Nanobody design against a Nocardioides FHA domain-containing protein

The binder, a nanobody, covers a surface of strands and loops where valine and proline side chains lie alongside positively charged arginines. The target is an FHA domain-containing protein from Nocardioides, possibly represented by just one domain. All structures and outcomes here are computer predictions, not measurements.

Target sequence: RRAAPGRPTVQPEAVATAGRWRVAFDTGEEFVVEGLALVGRRPEPRGDEPVRHVVPLRSSDMSVSKTHAQFQVVPDGALVVMDRGSTNGSVLVRQGVSRPLTAGRPATLVDGDTVRFGDRTMTVSRESEEQS

Starting nanobody: QVQLQESGGGLVQAGGSLRLSCAASGNISSLAFMGWYRQAPGKEREFVAGILSRGTFYADSVKGRFTISRDNAKNTVYLQMNSLKPEDTAVYYCAAEPRGTIEEYWGQGTQVTVSS

Backbone model:
Amino acid sequence: RRAAPGRPTVQPEAVATAGRWRVAFDTGEEFVVEGLALVGRRPEPRGDEPVRHVVPLRSSDMSVSKTHAQFQVVPDGALVVMDRGSTNGSVLVRQGVSRPLTAGRPATLVDGDTVRFGDRTMTVSRESEEQS
Amino acid sequence: QVQLQESGGGLVQAGGSLRLSCAASGNISSLAFMGWYRQAPGKEREFVAGILSRGTFYADSVKGRFTISRDNAKNTVYLQMNSLKPEDTAVYYCAAEPRGTIEEYWGQGTQVTVSS
Repeated sequence: RRAAPGRPTVQPEAVATAGRWRVAFDTGEEFVVEGLALVGRRPEPRGDEPVRHVVPLRSSDMSVSKTHAQFQVVPDGALVVMDRGSTNGSVLVRQGVSRPLTAGRPATLVDGDTVRFGDRTMTVSRESEEQS
Repeated sequence: QVQLQESGGGLVQAGGSLRLSCAASGNISSLAFMGWYRQAPGKEREFVAGILSRGTFYADSVKGRFTISRDNAKNTVYLQMNSLKPEDTAVYYCAAEPRGTIEEYWGQGTQVTVSS
């Protein structure tokens, strides 16, 4: 595959203080979030959305919607998730407490959170210094 | 522990503008998210716009027409609503979430009515 043009060739150490978030799915997929990510059975960017990650999640019971949710790191380094109006909803699990997400409402994630998208799960971890 | 007070609602003709304000008071140092939701009669409450860690977020139905901003010195979030349509008619609620918790704080709402 062709490399994306225009990528910086130098990664200064000062950039490493921007919130780096790693996500890991129960399917075994894992990556560092570098921008807007879409997750679903067959996620499709709309219009001119600057999508950096497209994450297909196979579901044996059809409980994952086509474009189920999005997540991204915002400029202050926080990881944010938003359900895109999925049929079966998304659930944030923090320290053993579950909270259904409201469609269209962003929610802040913290290190160790789990988010359920239908029958699939994503766990998040912070790799860089904390931001206030 | 956190009190939210909305203002700026009212009656406006289609195509007009309104600016909503939400002032936060109390134990506000931990707030990470502030934003706006709306609820029309007989409908579920829906997200409109929010600010989180200097990032801004908008529902598709308002992108390009509404702008959210924050004045940190006044602990106030503003929603500038331009090109208003009758379907924007709703009670608009301010909401806030502290960092690292699942607590939610809500204002009492302000009515926006857009007439044709």

Numbering is sequential along each chain, not by an antibody scheme. Each round changes the nanobody and is compared with the baseline, the best design up to that point.

Round 1. Engineered into the starting design, G to I at position 55 tightens predicted binding. The glycine, in CDR2, only grazes target P75. Isoleucine rests against both P75 and V74, and binder F57 picks up target M82. A greasy side chain probably pays by covering nonpolar surface that glycine leaves open. I55 joins the baseline.

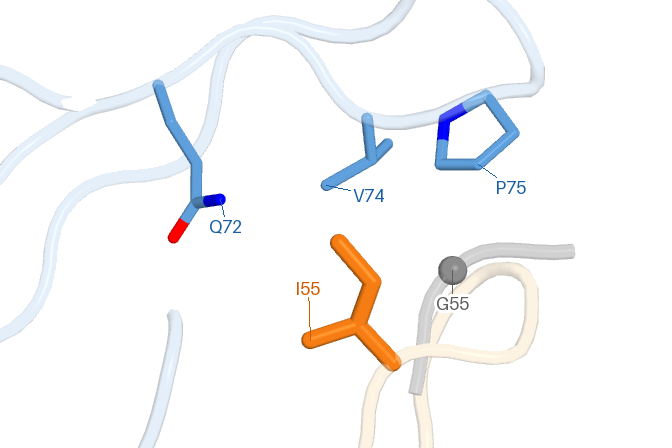
G to I at position 55 near target Q72, V74 and P75, with the old side chain gray, the new one orange and target residues blue. Here and below, any dashes link polar atoms that lie close in one sampled model; the description keeps to bonds found in a majority of the models.

Round 2. From what the model says, S to T at position 53 likely diminishes binding sharply. This CDR2 serine lies against target V74 and D76 and hydrogen-bonds to the D76 backbone. The variant has no reliable placement on the target. Threonine keeps the hydroxyl, so its extra methyl may crowd the spot. S53 stays.

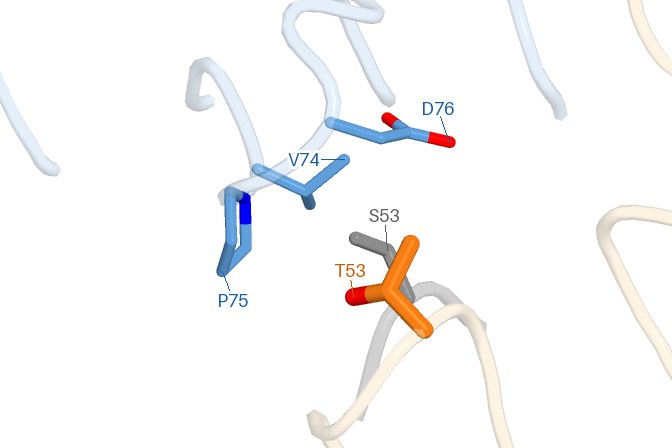
S to T at position 53, with target V74, P75 and D76.

Round 3. Carrying T to Q at position 101, the binder is expected to attach about as firmly. This CDR3 threonine only brushes target R94, and the longer glutamine just skims R94 and R99. Neither side chain appears to contribute much, and the baseline keeps T101.

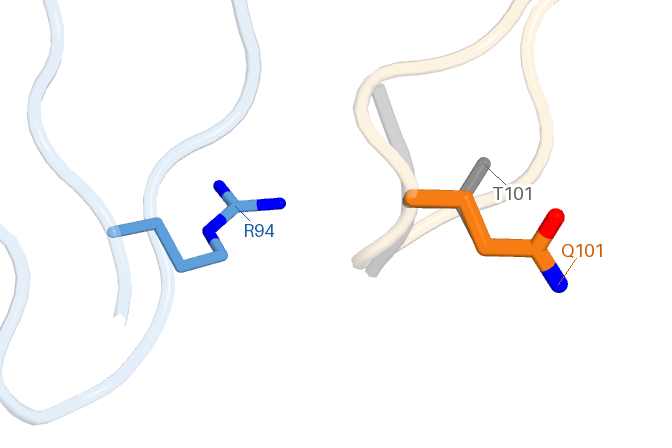
T to Q at position 101, beside target R94.

Round 4. Introduced together, F to R at position 33, F to L at 57 and G to A at 100 greatly loosen predicted binding. In the baseline, F33 in CDR1 covers target R105 and P106, F57 covers M82 and P106, and the G100 backbone hydrogen-bonds to target R94. The variant cannot be placed with confidence. Losing the rings around P106 and putting a positive charge near R105 are plausible causes, but their effects cannot be separated. None of the changes is kept.

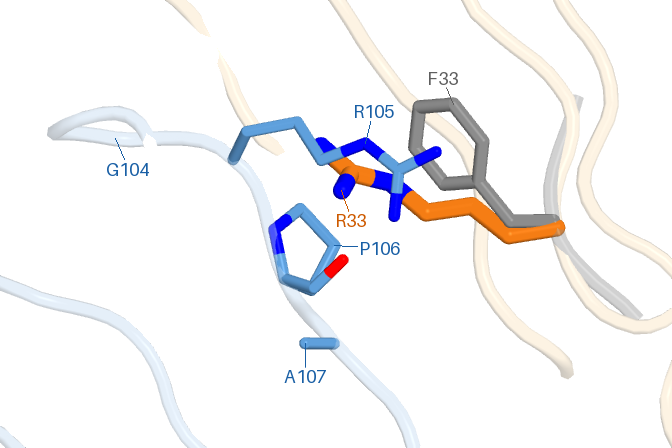
F to R at position 33, laid onto the earlier design's pose, with target G104, R105, P106 and A107.

Round 5. According to the model, L to V at position 52 likely enhances binding by a large margin. The CDR2 leucine touches target V74, V80 and P106, while valine touches only P106. Framework residue F47 also comes to rest on P106. The contacts alone do not explain so large a gain, though a shorter side chain may let its neighbors settle better. V52 is carried forward.

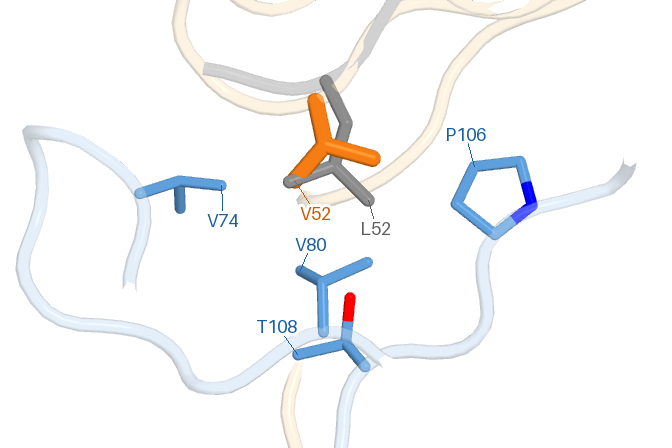
L to V at position 52, among target V74, V80, P106 and T108.

Round 6. With F to W at position 33, the binder is predicted to attach far less firmly. Tryptophan still lies on target R105 but loses the contact phenylalanine makes with P106. Its larger ring system probably fits this space poorly, so being aromatic is not enough. F33 remains.

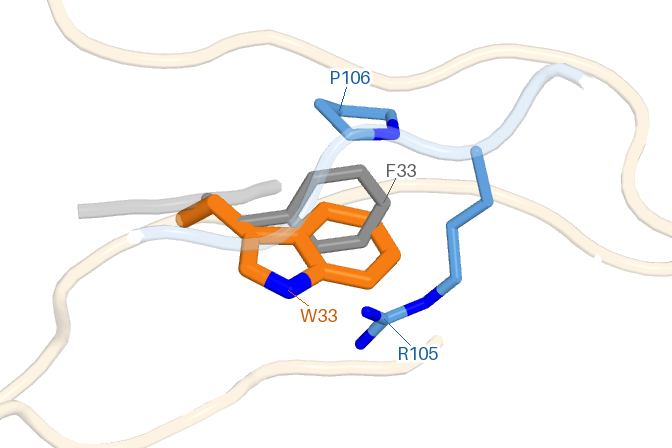
F to W at position 33, with target R105 and P106.

Round 7. Built into the baseline, E to T at position 104 roughly preserves predicted binding. The CDR3 glutamate forms a salt bridge with target R105, which threonine hardly reaches, and binder F47 slips off target P106. The bridge seems dispensable, perhaps because binder E97 already offers R105 a negative charge. The baseline is unchanged.

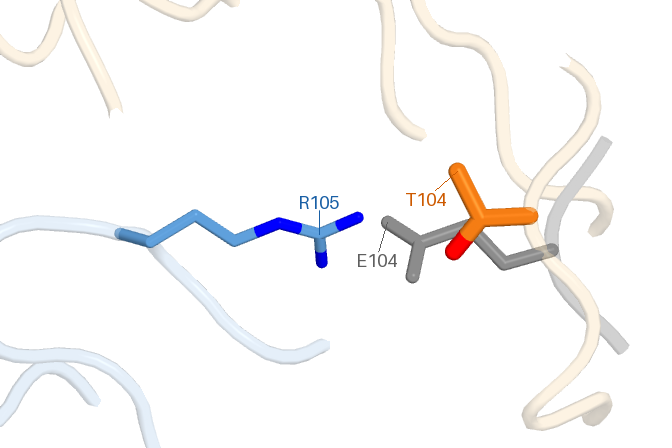
E to T at position 104, beside target R105.

Round 8. The model suggests that F to Y at position 57, E to D at 97 and E to T at 104 together enhance binding. Tyrosine keeps the ring on target M82 and P106 but leaves V80. The shorter D97, in CDR3, retains salt bridges to target R99 and R105, while T104 trades its bridge for a hydrogen bond to R105. Binder I102 gains target V97, F47 loses target P106, and the binder's own R99 loses a salt bridge to target D76. T104 was about neutral alone, but no single change can be credited. All three enter the baseline.

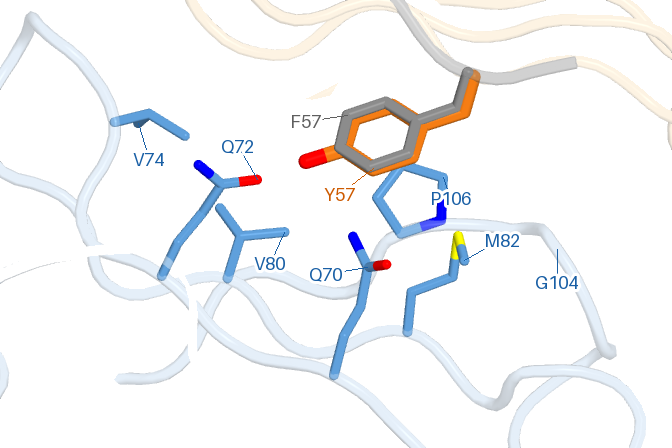
F to Y at position 57, with nearby target residues including V74, V80, M82 and P106.

Round 9. Carrying S to V at position 53, I to V at 55 and Y to F at 57, the binder is expected to hold much less firmly. V53 shifts from target V74 to P75 while staying on D76, V55 loses P75, and F57 keeps the tyrosine's contacts. Binder R99 regains target D76, but I102 loses target V97 and its backbone hydrogen bond to target R99. Valine branches like the threonine of round 2, making position 53 a suspect, though not a proven one. The set is dropped.

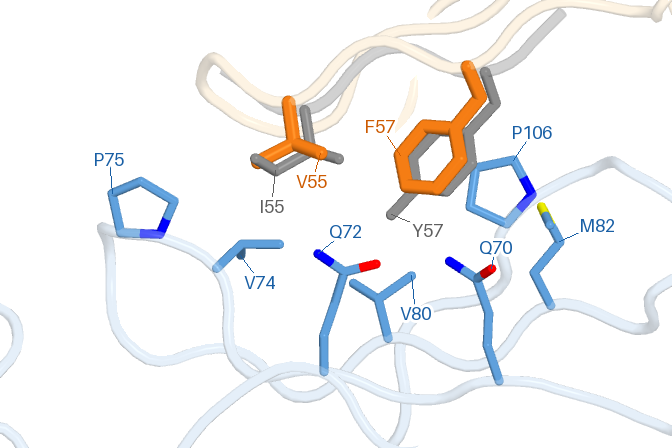
Y to F at position 57 and I to V at 55, with target residues including V74, P75, M82 and P106.

Round 10. Placed in the baseline, F to P at position 33 greatly weakens predicted binding. Proline touches target T108 instead of R105 and P106. Binder S30 and S53 gain hydrogen bonds to target D76, and F47 returns to P106, yet these apparently cannot make up for the missing phenyl ring. The change is discarded.

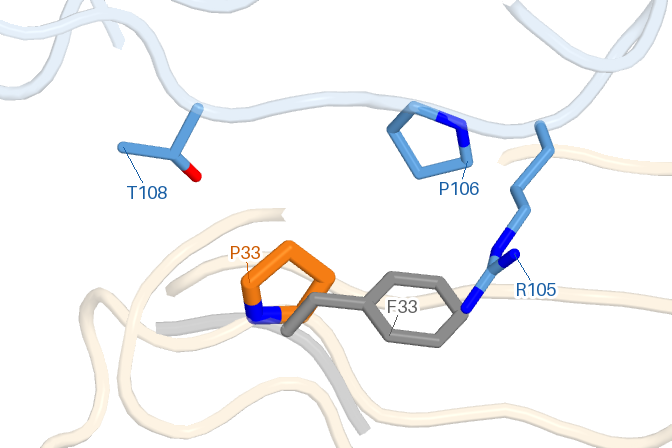
F to P at position 33, with target R105, P106 and T108.

Round 11. Going by the model, R to E at position 54, D to N at 97 and R to L at 99 likely diminish binding heavily. E54 in CDR2 leans on target P75, which the arginine barely reached, and L99 in CDR3 finds target T108 where the arginine had no stable partner. Uncharged N97 replaces the salt bridges to target R99 and R105 with a hydrogen bond to R105. Binder I102 loses target V97, and T104 loses its bond to R105. The lost charge pairing is a reasonable explanation, though it is not tested alone. The baseline stands.

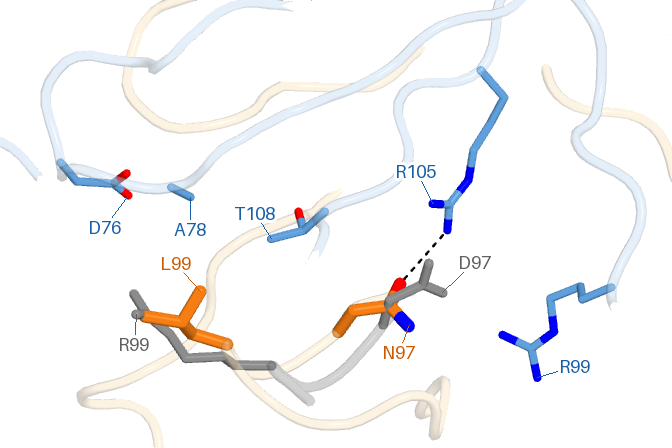
D to N at position 97 and R to L at 99, with target D76, A78, R99, R105 and T108.

Round 12. With Y to E at position 57, the binder is predicted to attach far more weakly. The tyrosine ring lies on target M82 and P106, and the glutamate variant finds no dependable pose. A charged carboxylate is probably a poor cover for these nonpolar residues. Y57 stays.

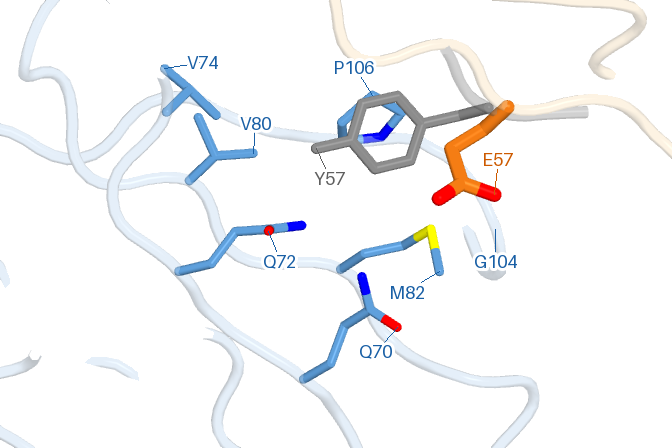
Y to E at position 57, with target residues including V74, V80, M82 and P106.

Round 13. Engineered in together, I to G at position 55, Y to F at 57 and D to E at 97 markedly loosen predicted binding. All three restore starting residues. G55 only grazes target V74 and P75, F57 leaves M82 to lie on Q72, V74, V80 and P106, and E97 bridges to target R105 but not R99. Binder R54 gains target D76, while S53 loses V74, I102 loses V97 and T101 loses a backbone hydrogen bond to R94. Round 1 suggests that removing I55 accounts for some of the drop. None is retained.

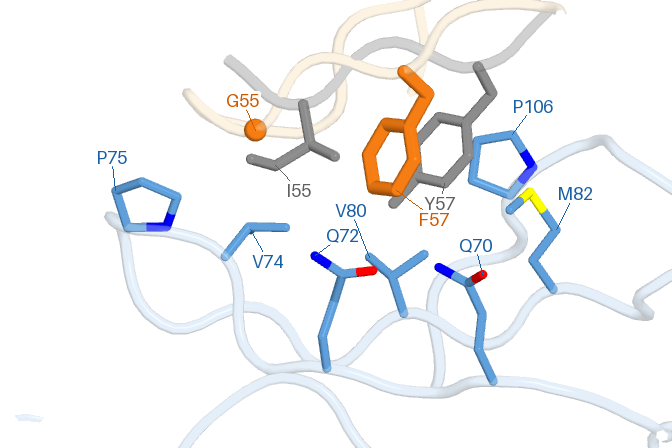
Y to F at position 57 and I to G at 55, with target residues including Q72, V74, P75, V80 and M82.

Round 14. From the model's prediction, F to Y at position 33, S to E at 53 and I to Q at 55 likely reduce binding steeply. The original residues cover target R105 and P106 and the stretch from V74 to D76; the variant has no trustworthy pose. E53 could repel target D76, and the other changes add polar groups at packing positions, but the cause is unresolved. The baseline is kept.

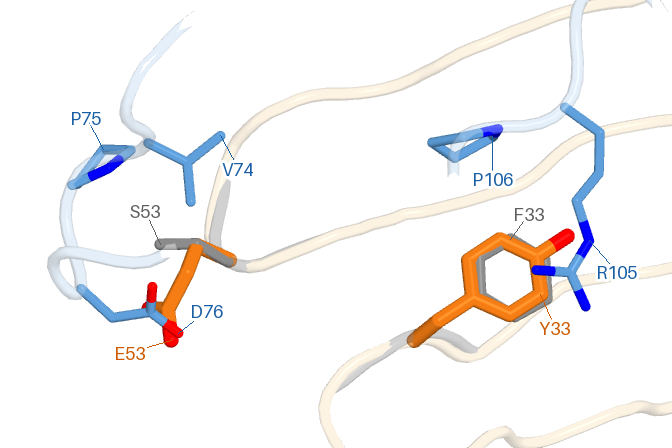
S to E at position 53 and F to Y at 33, laid onto the earlier design's pose, with target V74, P75, D76, R105 and P106.

Round 15. Carrying F to G at position 33, the binder is expected to grip much less firmly. Glycine makes no lasting contact where the ring covered target R105 and P106, and a regained salt bridge from binder R99 to target D76 does not compensate. With tryptophan and proline also faring poorly, the position seems to need phenylalanine's particular size and shape. F33 is retained.

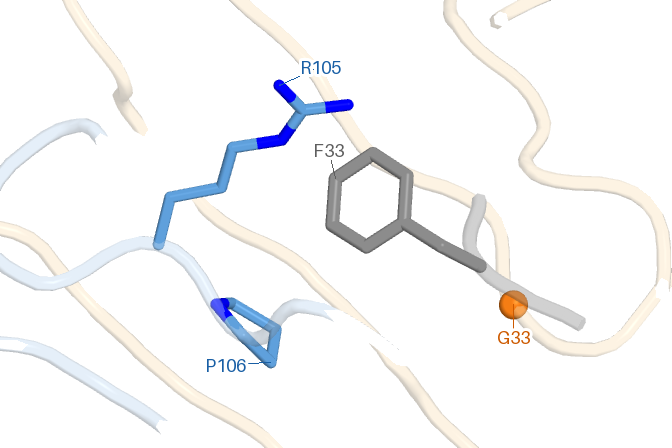
F to G at position 33, with target R105 and P106.

Round 16. Introduced into the baseline, Y to I at position 57 greatly loosens predicted binding. Without the ring on target M82 and P106, the binder has no convincing placement. Isoleucine is nonpolar yet fares poorly like glutamate, suggesting that a flat ring matters as well as greasiness. Y57 remains.

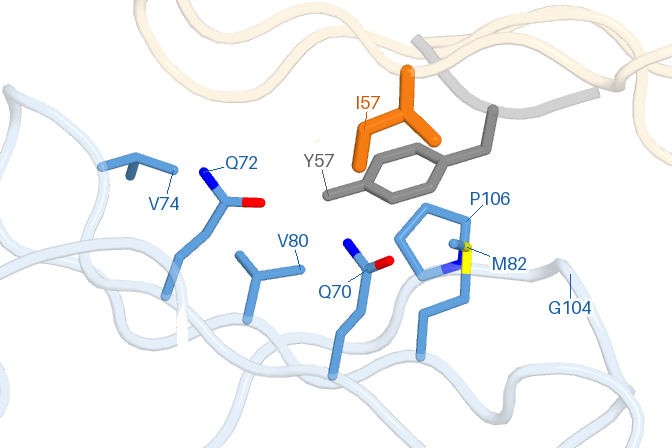
Y to I at position 57, with target residues including V74, V80, M82 and P106.

The best design is the one from round 8, with V52, I55, Y57, D97 and T104. Its interface is confidently modelled, and it is predicted to bind far better than the start.

Final nanobody: QVQLQESGGGLVQAGGSLRLSCAASGNISSLAFMGWYRQAPGKEREFVAGIVSRITYYADSVKGRFTISRDNAKNTVYLQMNSLKPEDTAVYYCAADPRGTIETYWGQGTQVTVSS

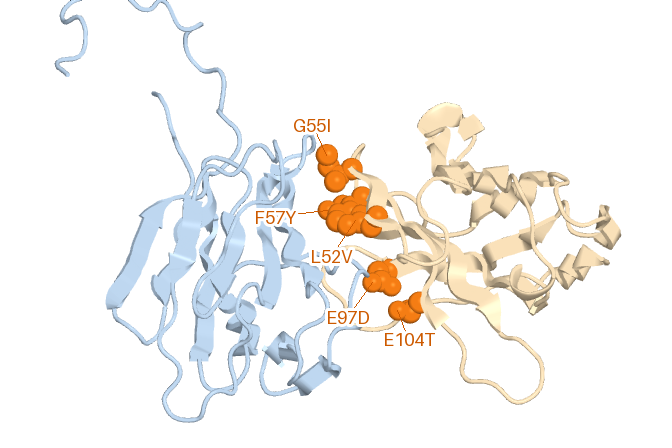
The whole final complex, with the target pale blue, the binder pale orange and side chains that differ from the start as orange spheres.

The predictions favor closely fitted nonpolar side chains around target P106: phenylalanine at binder position 33, valine rather than leucine at 52, and an aromatic ring at 57, where the final tyrosine also covers M82. Along target V74 to D76, they favor a small serine at 53 and isoleucine at 55.

Facing target R99 and R105, they point to an acid at 97, aspartate in the final design, while position 104 can do without a charge and 101 tolerates glutamine. Binder Y37 and F47 also engage R105, and I102 lies on target L92, R94, V97 and R99, but these positions were never varied. Nor was binder K63, which sits near the like charge of target R46.

The predictions argue against enlarging or removing the ring at 33, branching at 53, glycine at 55 and non-aromatic residues at 57. Neutralizing 97 also looks risky, though that evidence comes only from a combined change.